User: The target is the bacterial toxin RelG.

Target sequence: MPPAYRVVSTSHFARDYRTLIKRNPQVIPLIEAMIEALRQDPYNRTKQHRIKKLKGLKVGEGQWRIALGDYRIRYDIVGREVVLYTCKLRREAYRR

Starting antibody Fv: VH: EVQLVESGGGLVQPGGSLRLSCAASGFTFSSYPMSWVRQAPGKGLEWVATITNNGGSTYYLDSVKGRFTISRDSSKNTLYLQMNSLRAEDTAVYYCAPETSTGFLYWGQGTLVTVSS VL: DIQMTQSPSSLSASVGDRVTITCKASQNIYINLAWYQQKPGKAPKTLIYLADLLFTGVPSRFSGSGSGTDFTLTISSLQPEDFATYFCLQASSYPLTFGQGTKVEIK

Computed backbone of the complex, before any changes:
Amino acid sequence: MPPAYRVVSTSHFARDYRTLIKRNPQVIPLIEAMIEALRQDPYNRTKQHRIKKLKGLKVGEGQWRIALGDYRIRYDIVGREVVLYTCKLRREAYRR
Amino acid sequence: EVQLVESGGGLVQPGGSLRLSCAASGFTFSSYPMSWVRQAPGKGLEWVATITNNGGSTYYLDSVKGRFTISRDSSKNTLYLQMNSLRAEDTAVYYCAPETSTGFLYWGQGTLVTVSS
Amino acid sequence: DIQMTQSPSSLSASVGDRVTITCKASQNIYINLAWYQQKPGKAPKTLIYLADLLFTGVPSRFSGSGSGTDFTLTISSLQPEDFATYFCLQASSYPLTFGQGTKVEIK
Repeated sequence: MPPAYRVVSTSHFARDYRTLIKRNPQVIPLIEAMIEALRQDPYNRTKQHRIKKLKGLKVGEGQWRIALGDYRIRYDIVGREVVLYTCKLRREAYRR
Repeated sequence: EVQLVESGGGLVQPGGSLRLSCAASGFTFSSYPMSWVRQAPGKGLEWVATITNNGGSTYYLDSVKGRFTISRDSSKNTLYLQMNSLRAEDTAVYYCAPETSTGFLYWGQGTLVTVSS
Repeated sequence: DIQMTQSPSSLSASVGDRVTITCKASQNIYINLAWYQQKPGKAPKTLIYLADLLFTGVPSRFSGSGSGTDFTLTISSLQPEDFATYFCLQASSYPLTFGQGTKVEIK
């Protein structure tokens, strides 16, 4: 078994996380479930996750997106690291 | 209210076995990885083991790998630690905690394991 | 493995003092750093997560800062109930690792 990926957060992700939990603390388990999926399978090799690679983006901009319920996390994969950039509601997920 | 209640600690001789349990309530147990963290008397905190939310992966501190087995039963909201081949250095208070990407937000009160002749 | 080094190992301070505790990671952990308070005979309590976010119910005299490898916990005006040992934790990779602790004693 390959080792789990290291999942790390940016300051932008932290601000999004704080905003979401202030609105609705019940979001915490949904966000953490997405992060656990990324720790294990950020490329979605198992095809068990709602993950897609977004067009027209570069590493550092969050090329990947995972979804669970109404929430989306944007991230990049760099070696064995998953870098979290945003955490937003579905309709807000692609805005800067 | 989040509650985490550890049990199963006690006095055991080197080479012996114990099984720890942690009863969880007040949060969606099946949504979180669960961890054991220990603290030897007068010492710092040491992560021991984690099991993922669905039980698909387990992770262990190197010094316990092969001797300890972490498991969970989501139907009972219970986390377990089977400890075999116990050594004096395993003497500690053992805490149960849900793990997040940000650390351990809630902790149980711990159960003491003493390994001594 | 990521080593977490706290300083100082202990300190004594008076009520009202500003107290600063530092934690250094051996590798970049971005902001994936938490701070805990532990009183004798009790379980740890969360103070701060994601380097600077105050956990629910934690007094505003506690604050965190830093990113990358260097992190700081500050108590702006030390109170008698802040006598405790403080630990940092990196939560970015297994094994999860704690700093060795900083004991704060009230003079």

All structures and outcomes here come from a prediction model, so real binding may differ.

Numbering each chain sequentially, what does HC S31A do? The serine rests against the target's Pro29.

Reply: Predicted affinity is essentially unchanged, so the starting design remains the running best. Alanine only grazes Pro29, suggesting that the serine's contact contributes little.

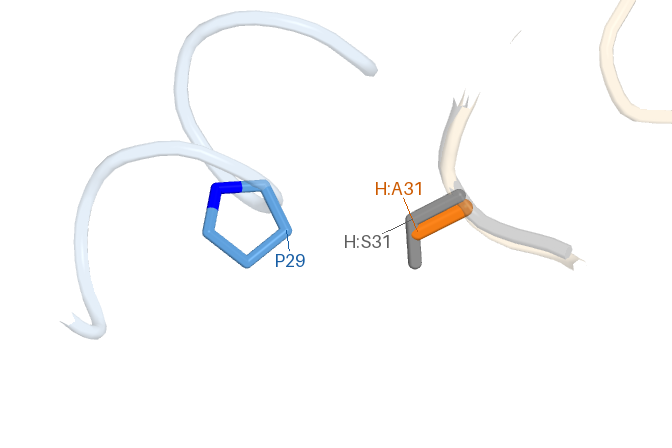
HC S31A beside target Pro29, with the old side chain gray, the new one orange and target residues blue. In every panel, a dashed line is a polar contact in that particular model; the text goes by what most predictions agree on, which may be fewer bonds.

User: HC Tyr32 lies against the target's Ile28 and Pro29. What about Y32F?

Reply: Predicted affinity holds steady, and tyrosine stays. Phenylalanine keeps both contacts and reaches target Glu32, while LC Ile31 loses target Thr10. The hydroxyl appears dispensable.

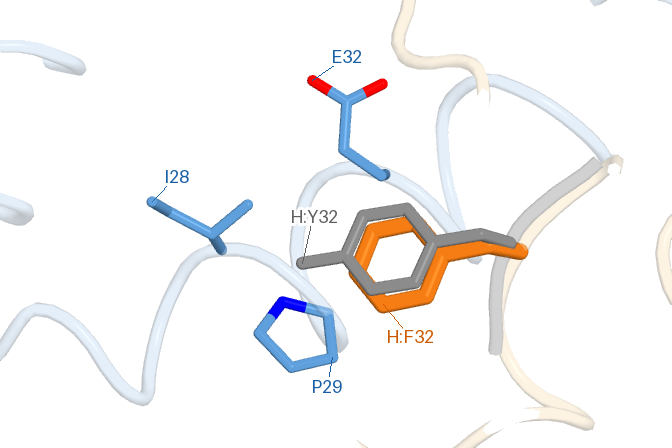
HC Y32F with target Ile28, Pro29 and Glu32.

User: And HC T52N, where threonine touches the target's Glu36?

Reply: Predicted affinity rises, making this variant the running best. Asparagine hardly reaches Glu36, although LC Leu50 now meets target Tyr17. The local contacts do not explain the gain.

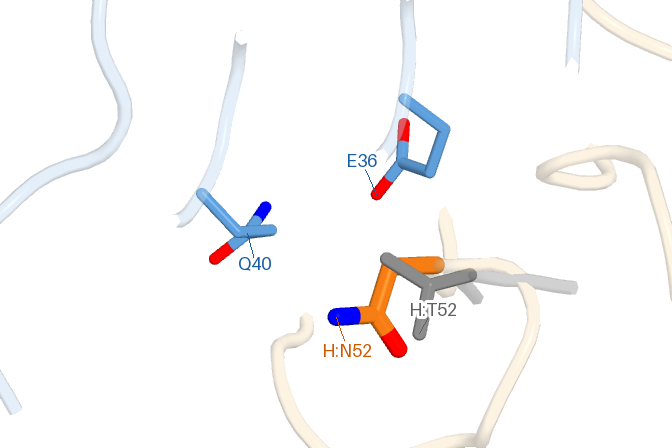
HC T52N with target Glu36 and Gln40.

User: LC Tyr30 covers Val8 and Val83 on the target's strands. How does Y30K fare?

Reply: Predicted affinity falls sharply, and the replacement is dropped. Lysine keeps Val8 but loses Val83. A flexible, charged side chain probably covers these nonpolar residues less well than a broad ring.

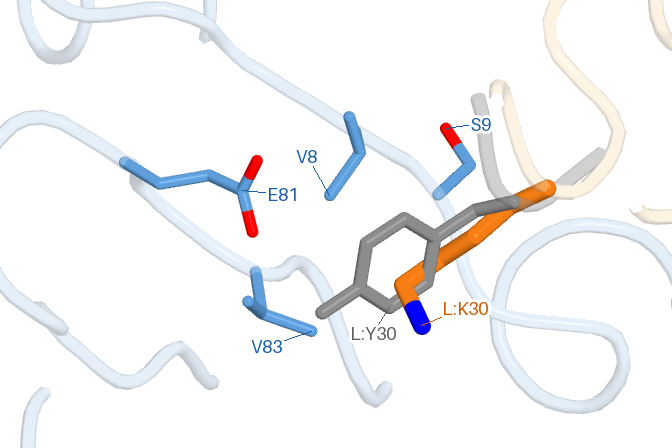
LC Y30K with target Val8, Ser9, Glu81 and Val83.

User: HC Ser57 just brushes the target's Gln40. What happens with S57Q?

Reply: Predicted affinity is about the same, so serine stays. Glutamine only skims target Met1 and Gln40, and LC Leu50 loses target Tyr17. The extra length seems to find no firm partner.

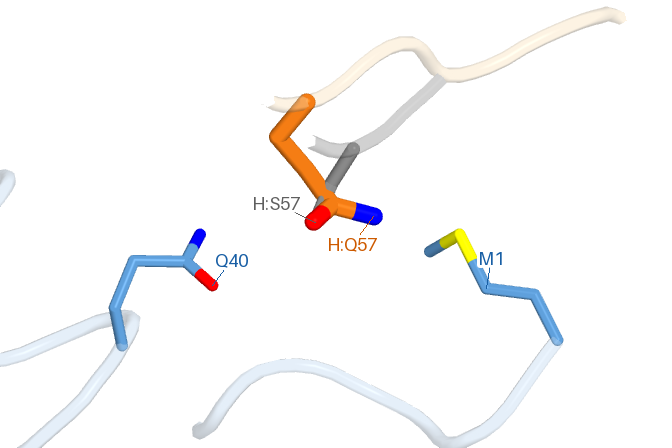
HC S57Q with target Met1 and Gln40.

User: What about LC Y30V, at the tyrosine lying over target Val8 and Val83?

Reply: This is expected to reduce affinity, so tyrosine remains. The pose shifts, leaving the new valine in faint contact with target Ser9, Thr10, Ser11 and Ala14, and LC Asn28 loses its backbone hydrogen bond to target Arg6. Despite new contacts elsewhere, a small nonpolar group seems unable to hold the loop as the ring does.

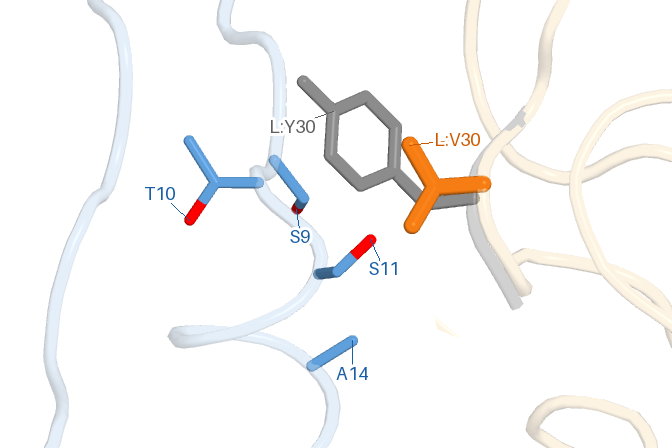
LC Y30V with target Ser9, Thr10, Ser11 and Ala14, the old binder overlaid on the new pose.

User: How about HC Y32G, removing the ring that meets target Ile28 and Pro29?

Reply: Predicted affinity decreases, and the running best stands. Glycine loses Ile28 and only grazes target Pro29 and Ala33, though nearby HC residues pick up contacts. Since phenylalanine is tolerated, the ring's packing is probably what counts.

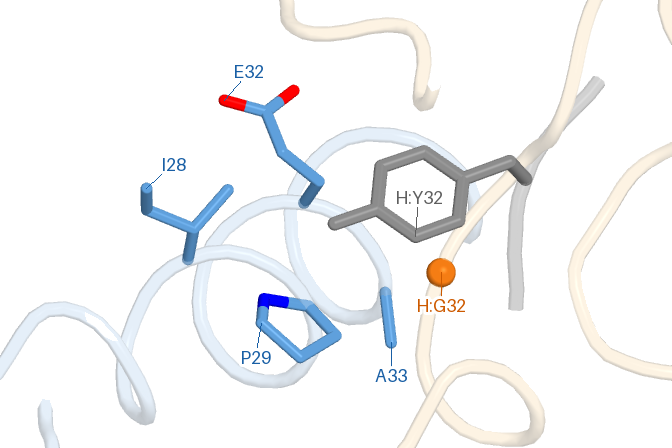
HC Y32G with target Ile28, Pro29, Glu32 and Ala33.

User: What does HC S57P do to the serine's light touch on target Gln40?

Reply: Predicted affinity falls, so proline is not kept. It rests on target Met1 instead, HC Asn52 gains a hydrogen bond to target Glu36, and LC Leu50 loses target Tyr17. The glutamine variant loses that last contact harmlessly, so proline's rigid backbone is a likelier cause.

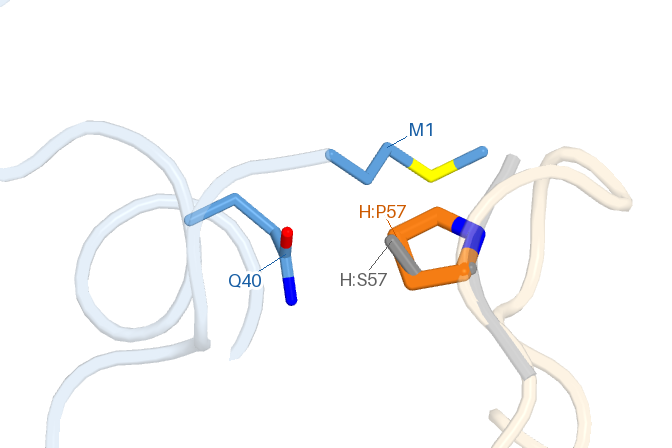
HC S57P with target Met1 and Gln40.

User: HC Asn52 hardly reaches target Glu36. What about N52S?

Reply: Predicted affinity shows no real change, and asparagine stays. Serine touches Glu36 just as lightly, while HC Ser31 gains target Pro29 and LC Leu50 loses target Tyr17. Either small polar residue appears to fit.

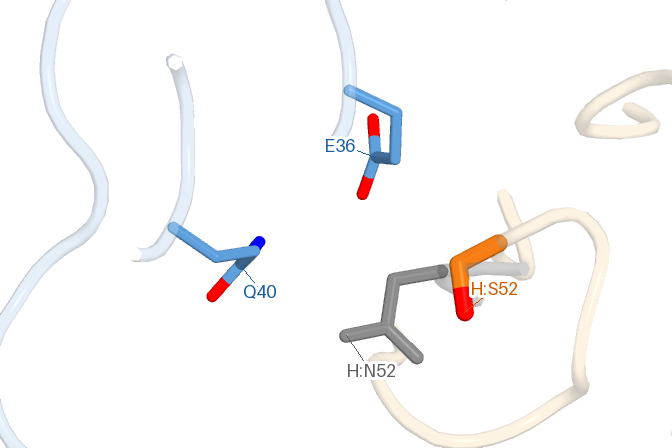
HC N52S with target Glu36 and Gln40.

User: LC Ile31 sits against the target's Ser9 and Thr10. How does I31H do?

Reply: Predicted affinity increases, and histidine joins the running best. Its backbone hydrogen-bonds to that of Ser9, and it contacts target Thr10 and Ser11, although LC Ser92 packs less against target Arg6. A polar ring may suit this hydroxyl-rich stretch better than isoleucine.

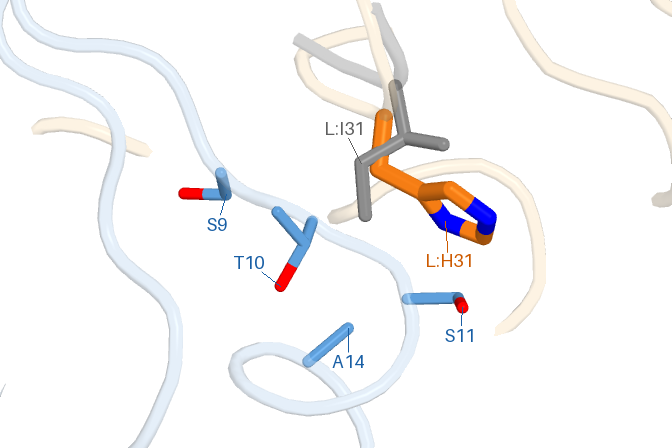
LC I31H with target Ser9, Thr10, Ser11 and Ala14.

User: In HC CDR3, Thr100 touches target Glu32 and Thr102 touches target Tyr17. What about T100I + T102F?

Reply: The pair is expected to enhance affinity, and both replacements carry forward. Ile100 keeps Glu32, while Phe102 spans Phe13, Tyr17 and Ile35 on the target's helices. HC Ser57 and Ser101 gain hydrogen bonds to target Glu36 and Arg39, respectively. Filling that hydrophobic patch plausibly helps, but neither replacement is tested alone.

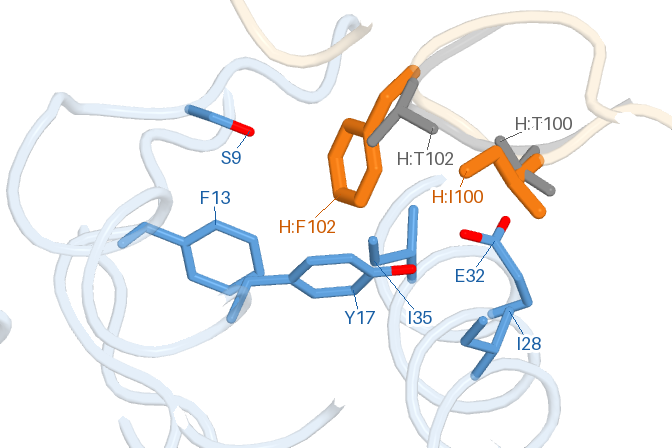
HC T100I + T102F with target Phe13, Tyr17, Glu32 and Ile35.

User: HC Ser57 now hydrogen-bonds to target Glu36 and Gln40. What does S57N do?

Reply: Predicted affinity stays level, leaving the running best as it is. Asparagine lies against Gln40 without either hydrogen bond, so those bonds may add little.

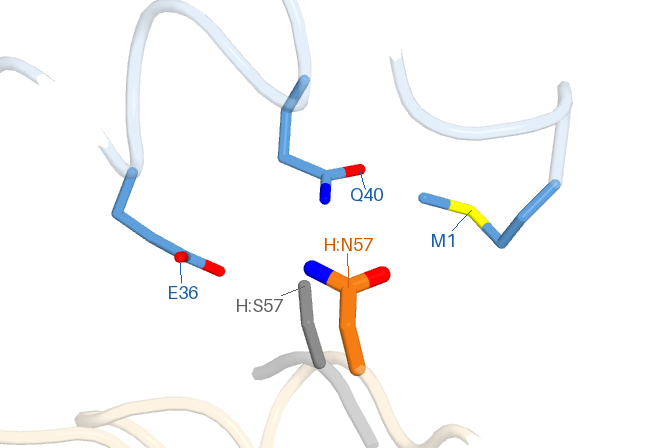
HC S57N with target Met1, Glu36 and Gln40.

User: And HC F102L + LC S92Y? The phenylalanine spans target Phe13, Tyr17 and Ile35, and the serine hydrogen-bonds to target Arg6.

Reply: Predicted affinity decreases steeply, and neither is kept. The model cannot place this variant reliably, so its contacts are unknown. Losing the ring or crowding Arg6 could each be responsible.

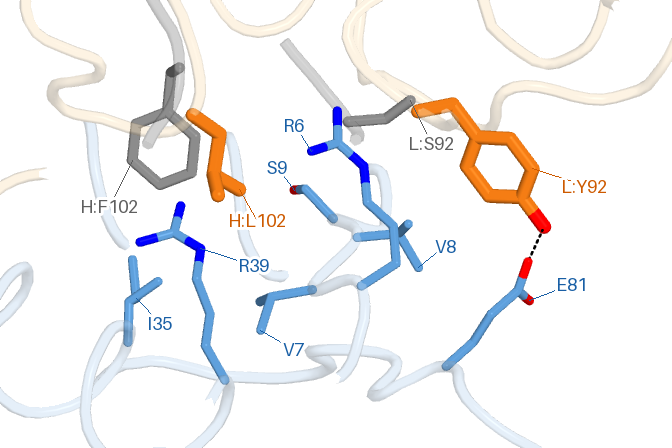
HC F102L + LC S92Y with target Arg6, Val8, Ile35 and Arg39.

User: What about HC P33A + S57N + E99S? Pro33 and Glu99 have no stable target contacts, while Ser57 bonds to target Glu36 and Gln40.

Reply: Predicted affinity rises, and all three enter the running best. Asn57 hydrogen-bonds to Glu36 and lies against it and Gln40, while Ala33 and Ser99 make no lasting contact. Because S57N alone is neutral, the gain probably involves one or both of the others. Looser loops or less negative charge near the acidic target helix might help, but the contacts cannot settle it.

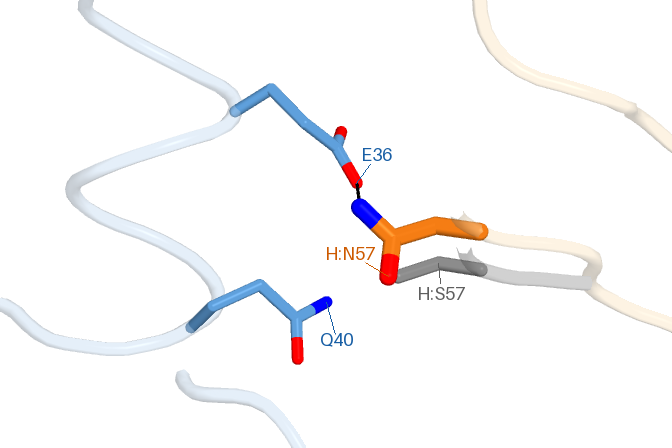
HC S57N, one of this variant's replacements, with target Glu36 and Gln40.

User: How does HC S31R + LC N32L + LC L50V fare? On the target, Ser31 touches Pro29, Asn32 touches Val8 and hydrogen-bonds to Ser9's backbone and side chain, and Leu50 meets Ala14 and Tyr17.

Reply: This is expected to reduce affinity greatly, so the running best stands. Arg31 keeps Pro29, Leu32 keeps only Val8, and Val50 keeps only Ala14. LC His31 also loses its backbone bond to Ser9. Leucine's side chain cannot hydrogen-bond, making the lost Ser9 network a plausible cause, though the three effects cannot be separated.

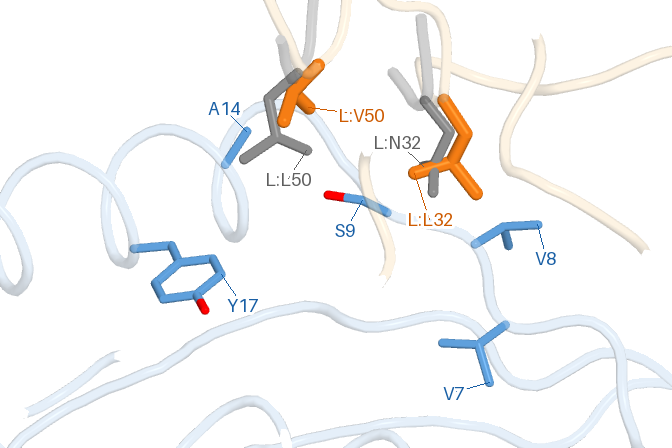
LC N32L + L50V, two of this variant's replacements, with target Val8, Ser9, Ala14 and Tyr17.

User: And HC F102L + LC D52Y? Phe102 covers target Phe13, Tyr17 and Ile35, and Asp52 forms a salt bridge with target Arg18.

Reply: Predicted affinity falls a long way, and both are discarded. Leu102 retains only Tyr17, and Tyr52 meets target Ala14 with the salt bridge gone. Hydrogen bonds from HC Ser101 to target Arg39 and LC Tyr30 to target Glu81 also disappear. Both variants containing Leu102 suffer, which points toward the ring, but each carries a second replacement.

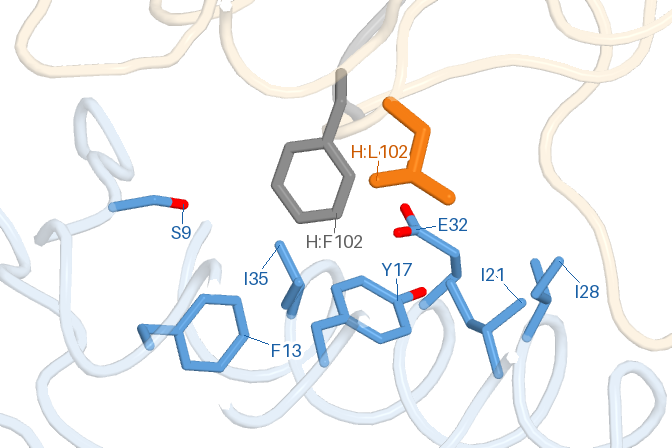
HC F102L, one of this variant's replacements, with target Phe13, Tyr17 and Ile35.

User: Which design is best overall?

Reply: It carries HC P33A + T52N + S57N + E99S + T100I + T102F and LC I31H. Its predicted affinity is far above the starting design's, and its interface is modelled with confidence.

Final sequences: VH: EVQLVESGGGLVQPGGSLRLSCAASGFTFSSYAMSWVRQAPGKGLEWVATINNNGGNTYYLDSVKGRFTISRDSSKNTLYLQMNSLRAEDTAVYYCAPSISFGFLYWGQGTLVTVSS VL: DIQMTQSPSSLSASVGDRVTITCKASQNIYHNLAWYQQKPGKAPKTLIYLADLLFTGVPSRFSGSGSGTDFTLTISSLQPEDFATYFCLQASSYPLTFGQGTKVEIK

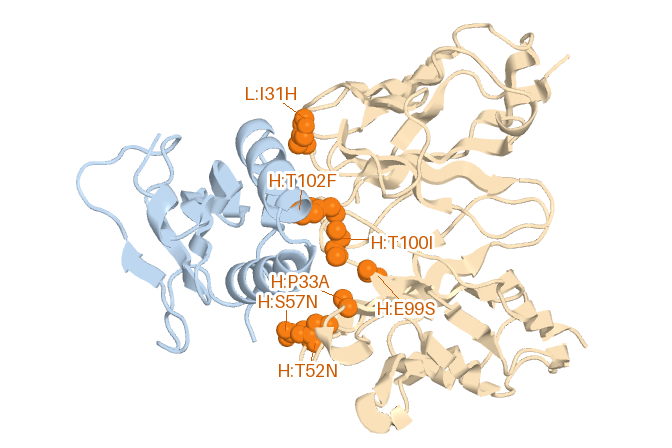
The final complex, with the target pale blue, the binder pale orange and side chains that differ from the start as orange spheres.

User: What does this target want from a binder?

Reply: The predictions favor aromatic rings on its nonpolar patches: LC Tyr30 over target Val8 and Val83, and tyrosine or phenylalanine at HC 32 over target Ile28 and Pro29. HC Phe102 against target Phe13, Tyr17 and Ile35 also looks valuable, on evidence from combined replacements.

Around target Ser9 they favor polar residues, namely LC His31 and probably LC Asn32. The best design also pairs HC Ser101 with target Glu32 and Arg39, LC Asp52 with target Arg18, and LC Ser92 with target Arg6, though none is tested singly. Near target Glu36 and Gln40, asparagine or serine suits HC 52, and HC 57 accepts serine, asparagine or glutamine.

The predictions argue against lysine or valine at LC 30, glycine at HC 32, proline at HC 57, and combinations that shrink HC Phe102 or strip the hydrogen bonds to target Ser9.